A nanobody against a Lactobacillaceae SGNH esterase

Let us begin with a tyrosine. It sits in a loop of our target, an SGNH hydrolase-type esterase domain-containing protein from Lactobacillaceae, with an isoleucine and an arginine just before it and a serine and an aspartate just after. Our binder is a nanobody modelled against that loop. None of these binders has been made or tested, so every structure and outcome is a prediction.

Here is the target: MDFTNKTVVTLGDSVTRGFDGTVNLRYNYPQYLAKYYNCRVSNNGINGATIYETLEKEIEKIKDKKYDIIVLMIGTNDYGHLDVPLVRVISKLTRLVRKLISEHHEAKIYAVLPLTRFDEDKNAANMIRYSDYTFNQLLDGLTEVYSAFQIPFIDWREYHSEFITDFNYKDMYQDQHVHPNAYTYRKLAFYIGDFIKNN

And here is the starting nanobody: QVQLVESGGALVQPGGSLRLSCAASGFIFSEDNMRWYRQAPGKEREWVAYIRAGGGGTSYEDSVKGRFTISRDDARNTVYLQMNSLKPEDTAVYYCAKVTPGRGDRAEYSWGQGTQVTVSS

Computed backbone of the complex, before any changes:
């Protein structure tokens, strides 16, 4: 959809907030959306936010406000920090997405799966961290939820898979792990903005 | 000091079975989640199976589902991997592992020395 002059709220974690591993950047993907797509953005990202512990609070903060577009990008910290089984993370997301839809009937919701992540200099795709799933299994679970609610979503394994790779992540991530640098935040905004326009 | 010692690896024919063991010490085994990984020649180490402390469940990599079973005996501080219907592509060194939070956003993995499983006719 063309979203010029639309109101956009962005929900999620440090990648939504604009954290680069050291500081919250003034120019982050929501700010670049506002700048390049001429929309009005409310950045509600919270550093360290998880689906399981944090997303409900983010949804509560916006329940009495109206937006044209909601962008949801969250889940990397559930994998990175929590020892919560995948089935419980997915069950929580299912309930919260239903709540988000019910409270914002007139908003179009777009989801963005977490970016490719690297832990201890290794791609997390096939690694278990603290809980019972690999990063790819998290991503698959998220796609199942968003598909079930007919929410259009970006999956970086299929959508611009050249964006963050085993060969470039040290140049794209300020911390060489999970947090984009300023250049990468700008590219992220163009990919998300283009996706919204074409869906 | 965390120690993990794998055993039970052997040469077996395709379709055969093996049971791997991992003896653990230096931590409270009954409170910790345990994992099996494997590494084939020339490949990266990959996750195989997971078991949660306190009987909270198990999880498996897709290619081993229905063939492999992870279990634990907290009285003996031991985690097991029962491998059935073995295939040549299961040939690897098998490691048990545990993970703890490290400094910052780093995880620290503890590995055993590994045990060799070879599936060949």
């Amino acid at each position: 959809m063309d979203f010029t002059n639309k109101t956009v709220v962005t929900l999620g974690d440090s990648v939504t907030r604009g954290f680069d591993g050291t500081v919250n950047l003034r120019y982050n993907y929501p700010q670049y959306l506002a700048k390049y797509y001429n929309c009005r953005v409310s950045n509600n990202g919270i550093n360290g936010a998880t689906i399981y512990e944090t997303l409900e609070k983010e949804i509560e903060k916006i329940k009495d406000k109206k937006y044209d577009i909601i962008v949801l990008m969250i889940g990397t910290n559930d994998y990175g920090h929590l020892d919560v089984p995948l089935v419980r993370v997915i069950s929580k997301l299912t309930r919260l997405v239903r709540k988000l839809i019910s409270e914002h009937h007139e908003a179009k919701i777009y989801a963005v799966l977490p970016l490719t992540r690297f832990d201890e200099d290794k791609n997390a795709a096939n690694m278990i961290r603290y809980s019972d799933y690999t990063f790819n299994q998290l991503l698959d679970g998220l796609t199942e939820v968003y598909s079930a609610f007919q929410i259009p979503f970006i999956d970086w394994r299929e959508y611009h898979s050249e964006f963050i790779t085993d060969f470039n992540y040290k140049d794209m991530y300020q911390d060489q792990h999970v947090h984009p640098n300023a250049y990468t935040y700008r590219k992220l905004a163009f990919y998300i903005g283009d996706f919204i326009k074409n869906n | 000091q965390v120690q993990l010692v794998e055993s039970g690896g052997a040469l077996v024919q395709p379709g055969g079975s093996l049971r791997l063991s991992c003896a653990a010490s230096g931590f409270i085994f009954s409170e910790d989640n345990m994992r099996w990984y494997r590494q084939a020649p020339g490949k990266e180490r990959e996750w195989v199976a997971y078991i949660r402390a306190g009987g909270g469940g198990t999880s498996y990599e897709d290619s081993v589902k229905g063939r492999f079973t992870i279990s634990r005996d907290d009285a003996r501080n031991t985690v097991y991997l029962q491998m059935n219907s073995l295939k040549p592509e299961d040939t690897a060194v098998y490691y048990c592992a545990k993970v703890t939070p490290g400094r910052g956003d780093r995880a620290e993995y503890s590995w055993g020395q590994g045990t060799q499983v070879t599936v060949s006719s």

Numbering runs sequentially along each chain and follows no antibody scheme. Our tyrosine is the target's Tyr130, and the binder's CDR3 loop rests against it. CDR2 meets the target's Asp83, Ser131 and Asp132, while Arg35 of CDR1 and Trp47 of the framework lie against the target's Ile128. We compare each variant with the baseline, meaning the best design so far.

1. We start with Y109V, in CDR3, where the binder's tyrosine hydrogen-bonds to the backbone of the target's Ile128. The predicted consequence for complex formation is a large loss. No reliable pose emerges, but valine has no hydroxyl and little reach, so losing that bond is a plausible cause. We keep the tyrosine.

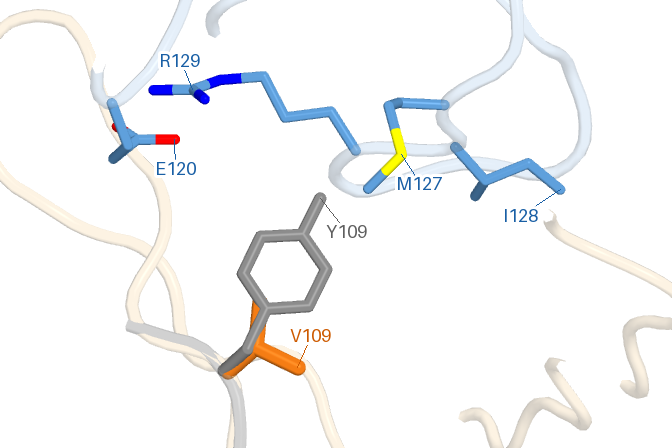
Y109V laid onto the earlier pose, with the old side chain gray, the new one orange and the target's Glu120, Met127, Ile128 and Arg129 blue. Each close-up shows one of several predicted models, with close polar atoms joined by dashes; a bond that most other predictions lack is treated as absent in the text.

2. A107K changes a CDR3 alanine that touches the target's Tyr130 and bonds through its backbone to Glu120. Compared with the baseline, this binder shows a large loss of predicted affinity, and we set it aside. Its placement is uncertain, though a positive charge may be unwelcome beside the target's Arg129.

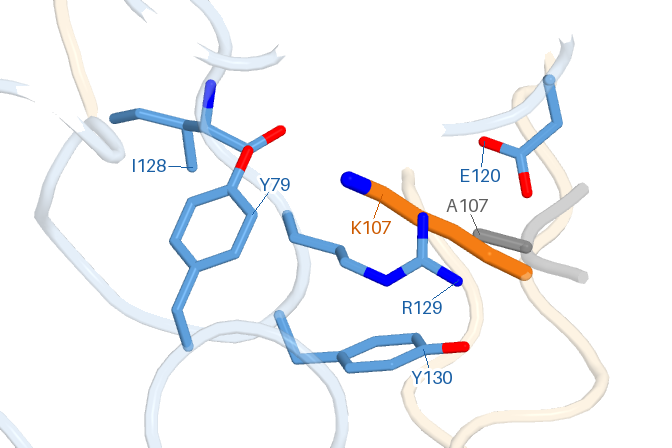
A107K laid onto the earlier pose, with the target's Tyr79, Glu120, Ile128, Arg129 and Tyr130.

3. Now take Y50T/T100W. Tyr50, in CDR2, lies against the target's Ile128, Ser131 and Asp132, while Thr100, in CDR3, only grazes Tyr130. Introducing the pair sharply lowers computed affinity, so neither stays. There is no dependable complex to inspect, and either removing one ring or adding another could be responsible.

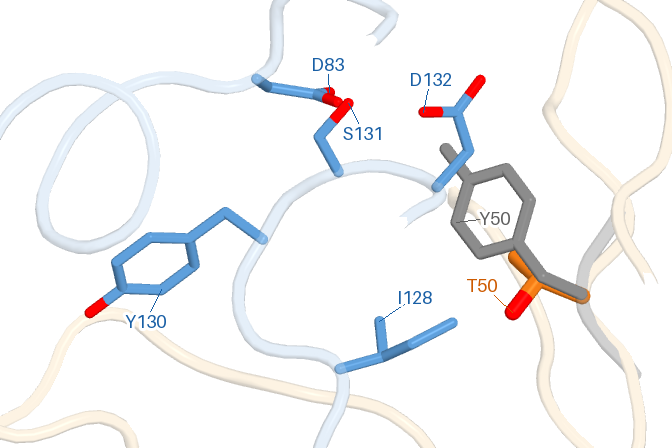
Y50T laid onto the earlier pose, with the target's Asp83, Ile128, Tyr130, Ser131 and Asp132.

4. T100S/P101K changes that same threonine and the neighbouring proline, which rests on the target's Tyr130. The prediction is that this leaves the binder holding more tightly, and it becomes our baseline. Ser100 still just brushes Tyr130, while Lys101 keeps the packing and adds a hydrogen bond to the backbone of the target's His81. Lysine's long stem and terminal amine could serve both purposes, but we cannot separate the two mutations.

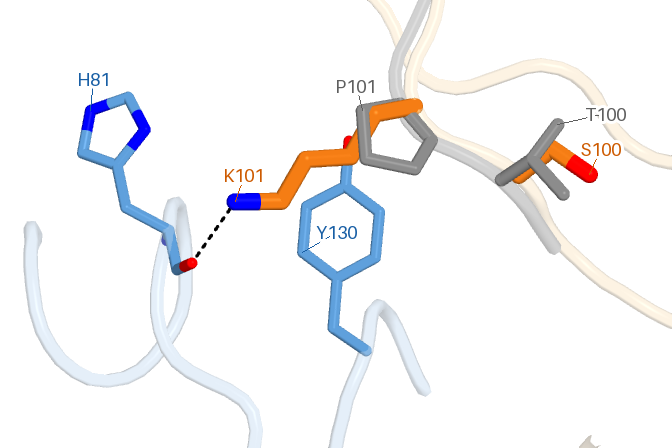
T100S/P101K with the target's His81 and Tyr130.

5. D32T/M34L alters two CDR1 residues that make no lasting contact with the target. In this variant, the binder's modelled hold is essentially unchanged, and the baseline stands. The new residues do not engage the target either. Elsewhere, the binder's Asp105 and Tyr109 stop packing against the target's His81 and Met127, respectively, apparently at little cost.

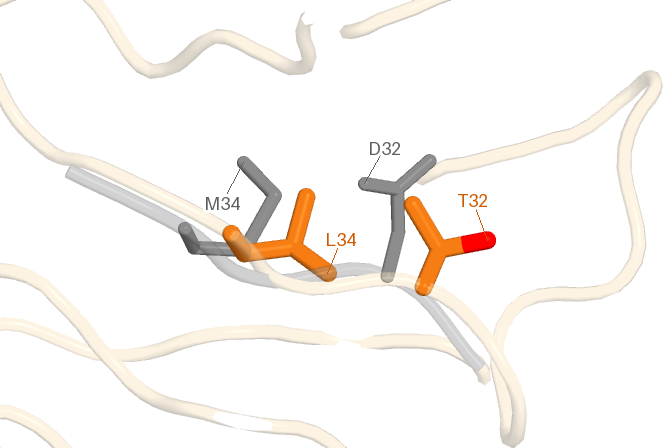
D32T/M34L, with no target residue near enough to draw.

6. A107L replaces the CDR3 alanine that meets the target's Glu120 and Tyr130. Here predicted binding is far stronger than the baseline's, and we carry the leucine forward. It lies against both Arg129 and Tyr130, probably covering nonpolar surface beyond alanine's reach, although the backbone bond to Glu120 drops out. The wider interface shifts too. The binder's Arg52 gains a salt bridge to the target's Asp132, and its Tyr60 and Asp62 bond to the target's Gln137, while its Tyr37 and Val99 lose contacts.

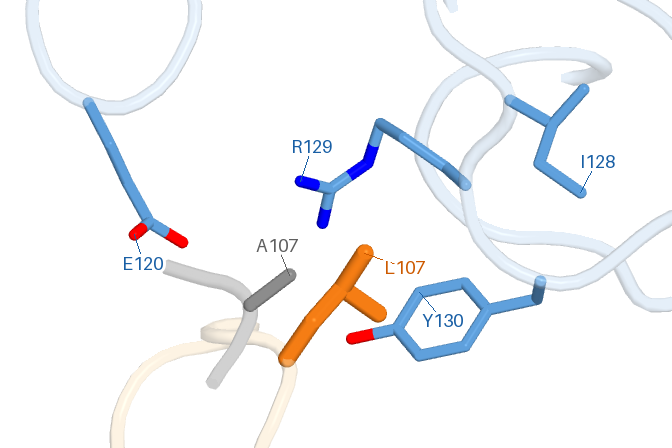
A107L with the target's Glu120, Ile128, Arg129 and Tyr130.

7. Consider K101V/R106Y, both in CDR3. In our baseline, Lys101 leans on the target's Tyr130, and Arg106 lies against Glu120 and forms a salt bridge with it. The computed effect on binding is a heavy loss, so both residues stay as they were. No convincing pose appears. Losing the salt bridge may matter, but so may shortening the lysine.

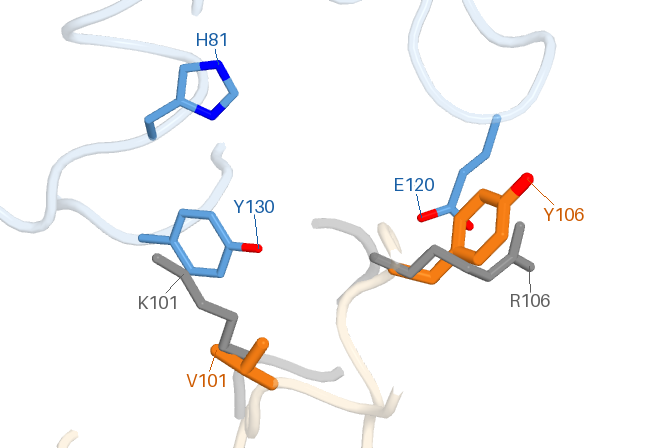
K101V/R106Y laid onto the earlier pose, with the target's His81, Glu120 and Tyr130.

8. K101I/R106N puts isoleucine at the contact with the target's Tyr130 and asparagine at the contact with Glu120. Against the baseline, this binder shows a steep drop in predicted affinity, and we discard it. Its pose is also unresolved. Both pairs remove two positive charges and put a branched residue at position 101, so we cannot say which change matters.

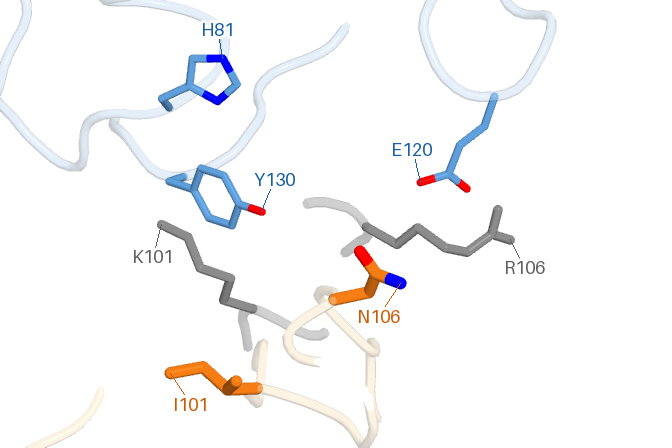
K101I/R106N laid onto the earlier pose, with the target's His81, Glu120 and Tyr130.

9. I28T/L107P changes a CDR1 residue with no stable target contact, along with the leucine on the target's Arg129 and Tyr130. Introducing these mutations lowers expected affinity, and neither is kept. Thr28 stays uninvolved, and proline touches the same residues as leucine. The binder's Asn33 and Arg35 gain hydrogen bonds, but its Asp105 loses a salt bridge to the target's Arg129. Proline may distort CDR3, although its effect is not isolated.

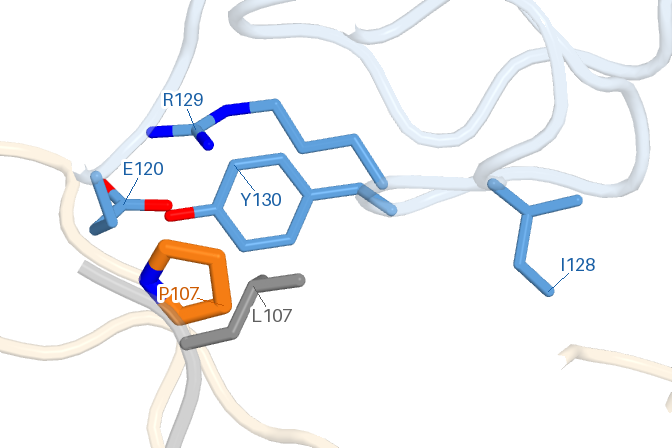
L107P with the target's Glu120, Ile128, Arg129 and Tyr130.

10. M34L now comes alone, at a CDR1 position with no regular partner on the target. By prediction, it leaves the binder holding about as tightly as before. Leucine finds no partner either, which suggests that either hydrophobic side chain serves here. Methionine stays.

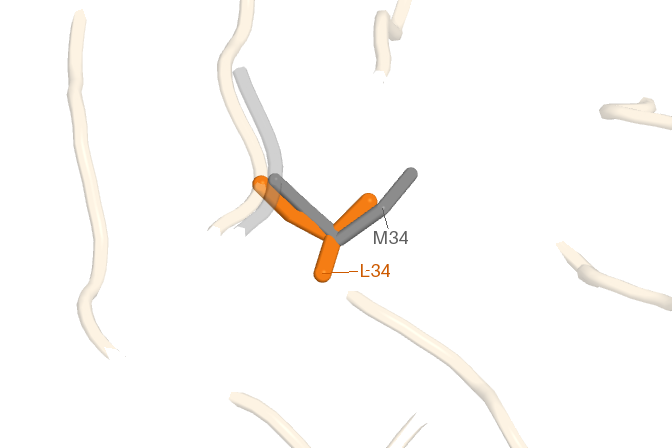
M34L, with no target residue near enough to draw.

11. R52S takes us to CDR2, where the arginine forms salt bridges with the target's Asp83 and Asp132, touches Pro85 and hydrogen-bonds to Ser131. In this variant, the modelled hold is weaker. Serine maintains none of those contacts, presumably because spanning two aspartates takes both length and positive charge. We retain arginine.

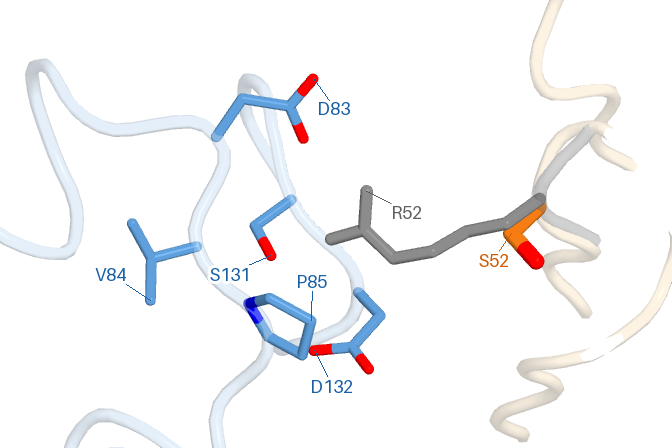
R52S with the target's Asp83, Val84, Pro85, Ser131 and Asp132.

12. Y50R replaces the CDR2 ring that currently rests on the target's Ser131 and Asp132. Its computed binding is far weaker than the baseline's, so tyrosine stays. Yet the new arginine forms a salt bridge with the target's Asp83, touches Ile128 and Ser131, and bonds to the backbone of Tyr130 and Ser131. Meanwhile, the binder's Arg52 loses its contacts with Pro85 and Asp132. Perhaps the two arginines compete for one acidic patch, so that new contacts come at a neighbour's expense.

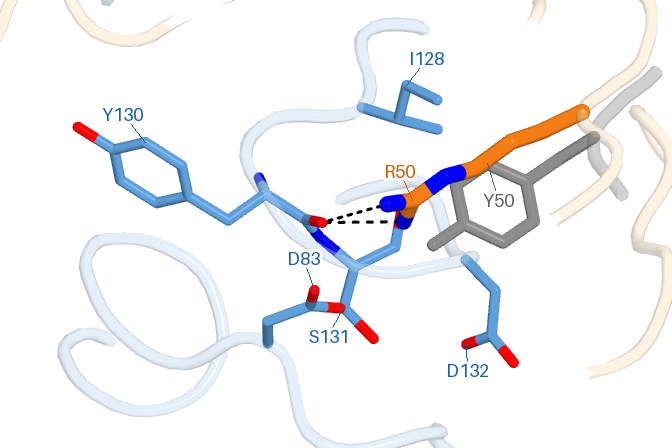
Y50R with the target's Asp83, Ile128, Tyr130, Ser131 and Asp132.

13. L107W puts tryptophan where the CDR3 leucine meets the target's Arg129 and Tyr130. The predicted result for the complex is a large loss, and we keep leucine. With no trustworthy pose, we can only infer that the rigid double ring is too bulky for this spot.

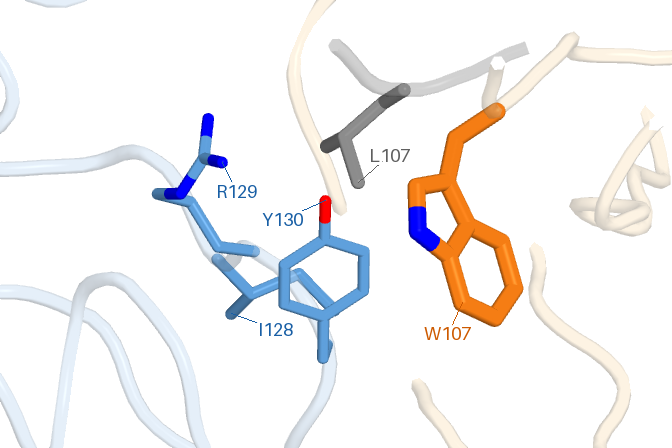
L107W laid onto the earlier pose, with the target's Ile128, Arg129 and Tyr130.

14. A53P changes a CDR2 alanine that has no persistent contact with the target. Relative to the baseline, this binder shows a gain in predicted affinity, and we adopt it. Proline makes no lasting contact either, so contacts do not explain the gain. It may stiffen the loop beside the binder's Arg52.

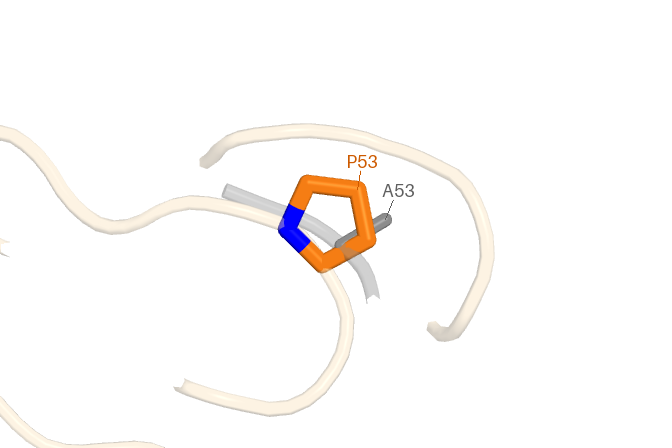
A53P, with no target residue near enough to draw.

15. Next is L107V. In this baseline, the leucine covers the target's Arg129 and Tyr130, and its backbone bonds to Glu120. Introducing valine greatly lowers computed affinity, so leucine remains. Valine still touches Arg129 and Tyr130, but the Glu120 bond disappears, as does the bond from the binder's Asp62 to Gln137. The binder's Arg45 gains a backbone bond to the target's Lys122. Valine, shorter and branched nearer the backbone, probably seats CDR3 less well.

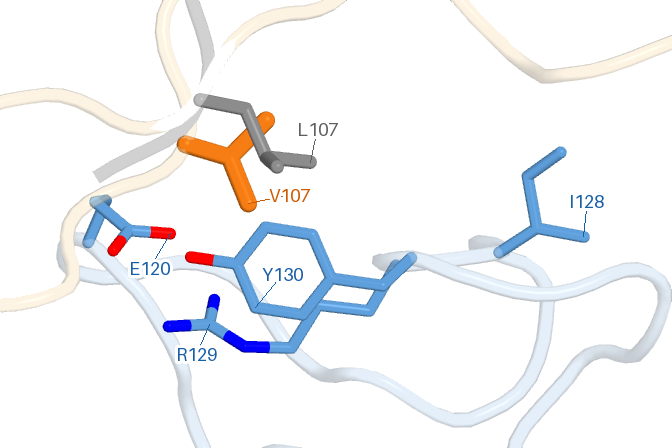
L107V with the target's Glu120, Ile128, Arg129 and Tyr130.

16. R52K/L107V combines that valine with lysine in place of the CDR2 arginine bridging the target's Asp83 and Asp132. The pair is expected to leave the binder holding far less tightly, and we drop it. No credible pose is available. Because valine alone is already very costly, we learn little about whether lysine can replace arginine.

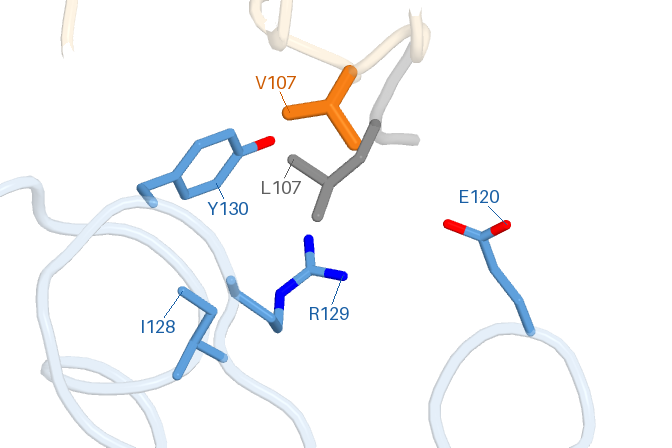
L107V laid onto the earlier pose, with the target's Glu120, Ile128, Arg129 and Tyr130.

17. Y50H changes the CDR2 ring, which now lies across the target's Ile128, Ser131 and Asp132. In this variant, the predicted hold is weaker, and the baseline stands. Histidine keeps Ile128 and Asp132 but loses Ser131, while the binder's Asn33 and Arg35 gain hydrogen bonds. A smaller, more polar ring probably covers this stretch less well.

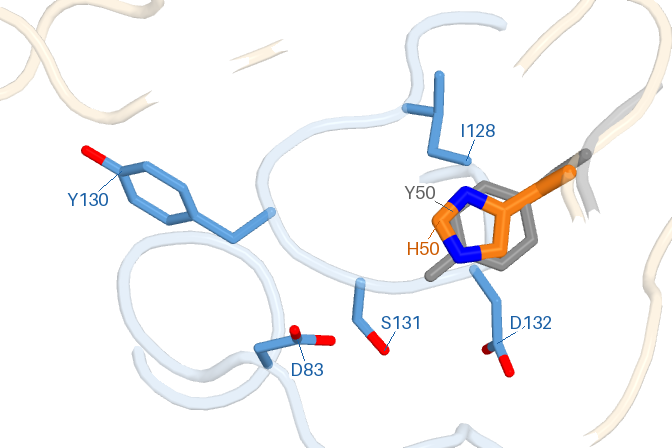
Y50H with the target's Asp83, Ile128, Tyr130, Ser131 and Asp132.

18. Y50F removes the hydroxyl from that same ring on the target's Ile128, Ser131 and Asp132. Modelled binding is on par with the baseline's, and we stay with tyrosine. Phenylalanine preserves the packing, and the binder's Asn33 gains a hydrogen bond to the target's Asp83. This suggests that the six-membered ring matters and the hydroxyl is dispensable.

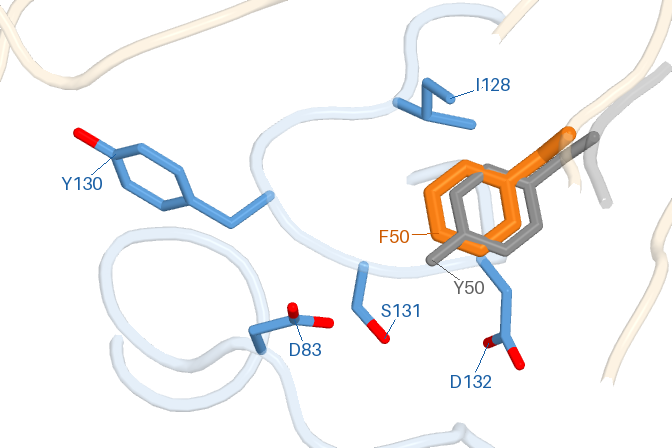
Y50F with the target's Asp83, Ile128, Tyr130, Ser131 and Asp132.

Our best design is therefore variant 14, which carries A53P/T100S/P101K/A107L. It is predicted to bind far better than the starting nanobody, and its interface is modelled with confidence.

Here is its sequence: QVQLVESGGALVQPGGSLRLSCAASGFIFSEDNMRWYRQAPGKEREWVAYIRPGGGGTSYEDSVKGRFTISRDDARNTVYLQMNSLKPEDTAVYYCAKVSKGRGDRLEYSWGQGTQVTVSS

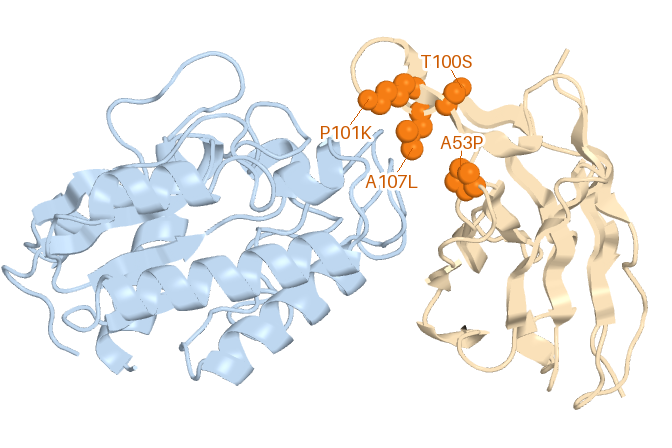
The whole final complex, with the target pale blue, the binder pale orange and the side chains that differ from the start as orange spheres.

So what does this target want from a binder? In CDR3, the predictions favor leucine at 107, against the target's Arg129 and Tyr130. They also favor keeping Tyr109 and, on evidence from paired mutations only, Ser100 with Lys101 beside the target's Tyr130, and Arg106 at its Glu120.

In CDR2, they favor tyrosine or phenylalanine at 50, a long, positive arginine at 52 between the target's Asp83 and Asp132, and proline at 53. The binder's Arg35, Glu44, Trp47, Ser59, Tyr60, Asp62 and Asp105 complete the modelled interface, though no variant tests them.

The predictions argue against lysine, tryptophan or valine at 107, and less clearly against proline there. They also disfavor arginine or histidine at 50, serine at 52, valine at 109, and removing the positive side chains at 101 and 106 together. Above all, they favor side chains that fit the Tyr130 loop and leave their neighbours' charge pairs intact.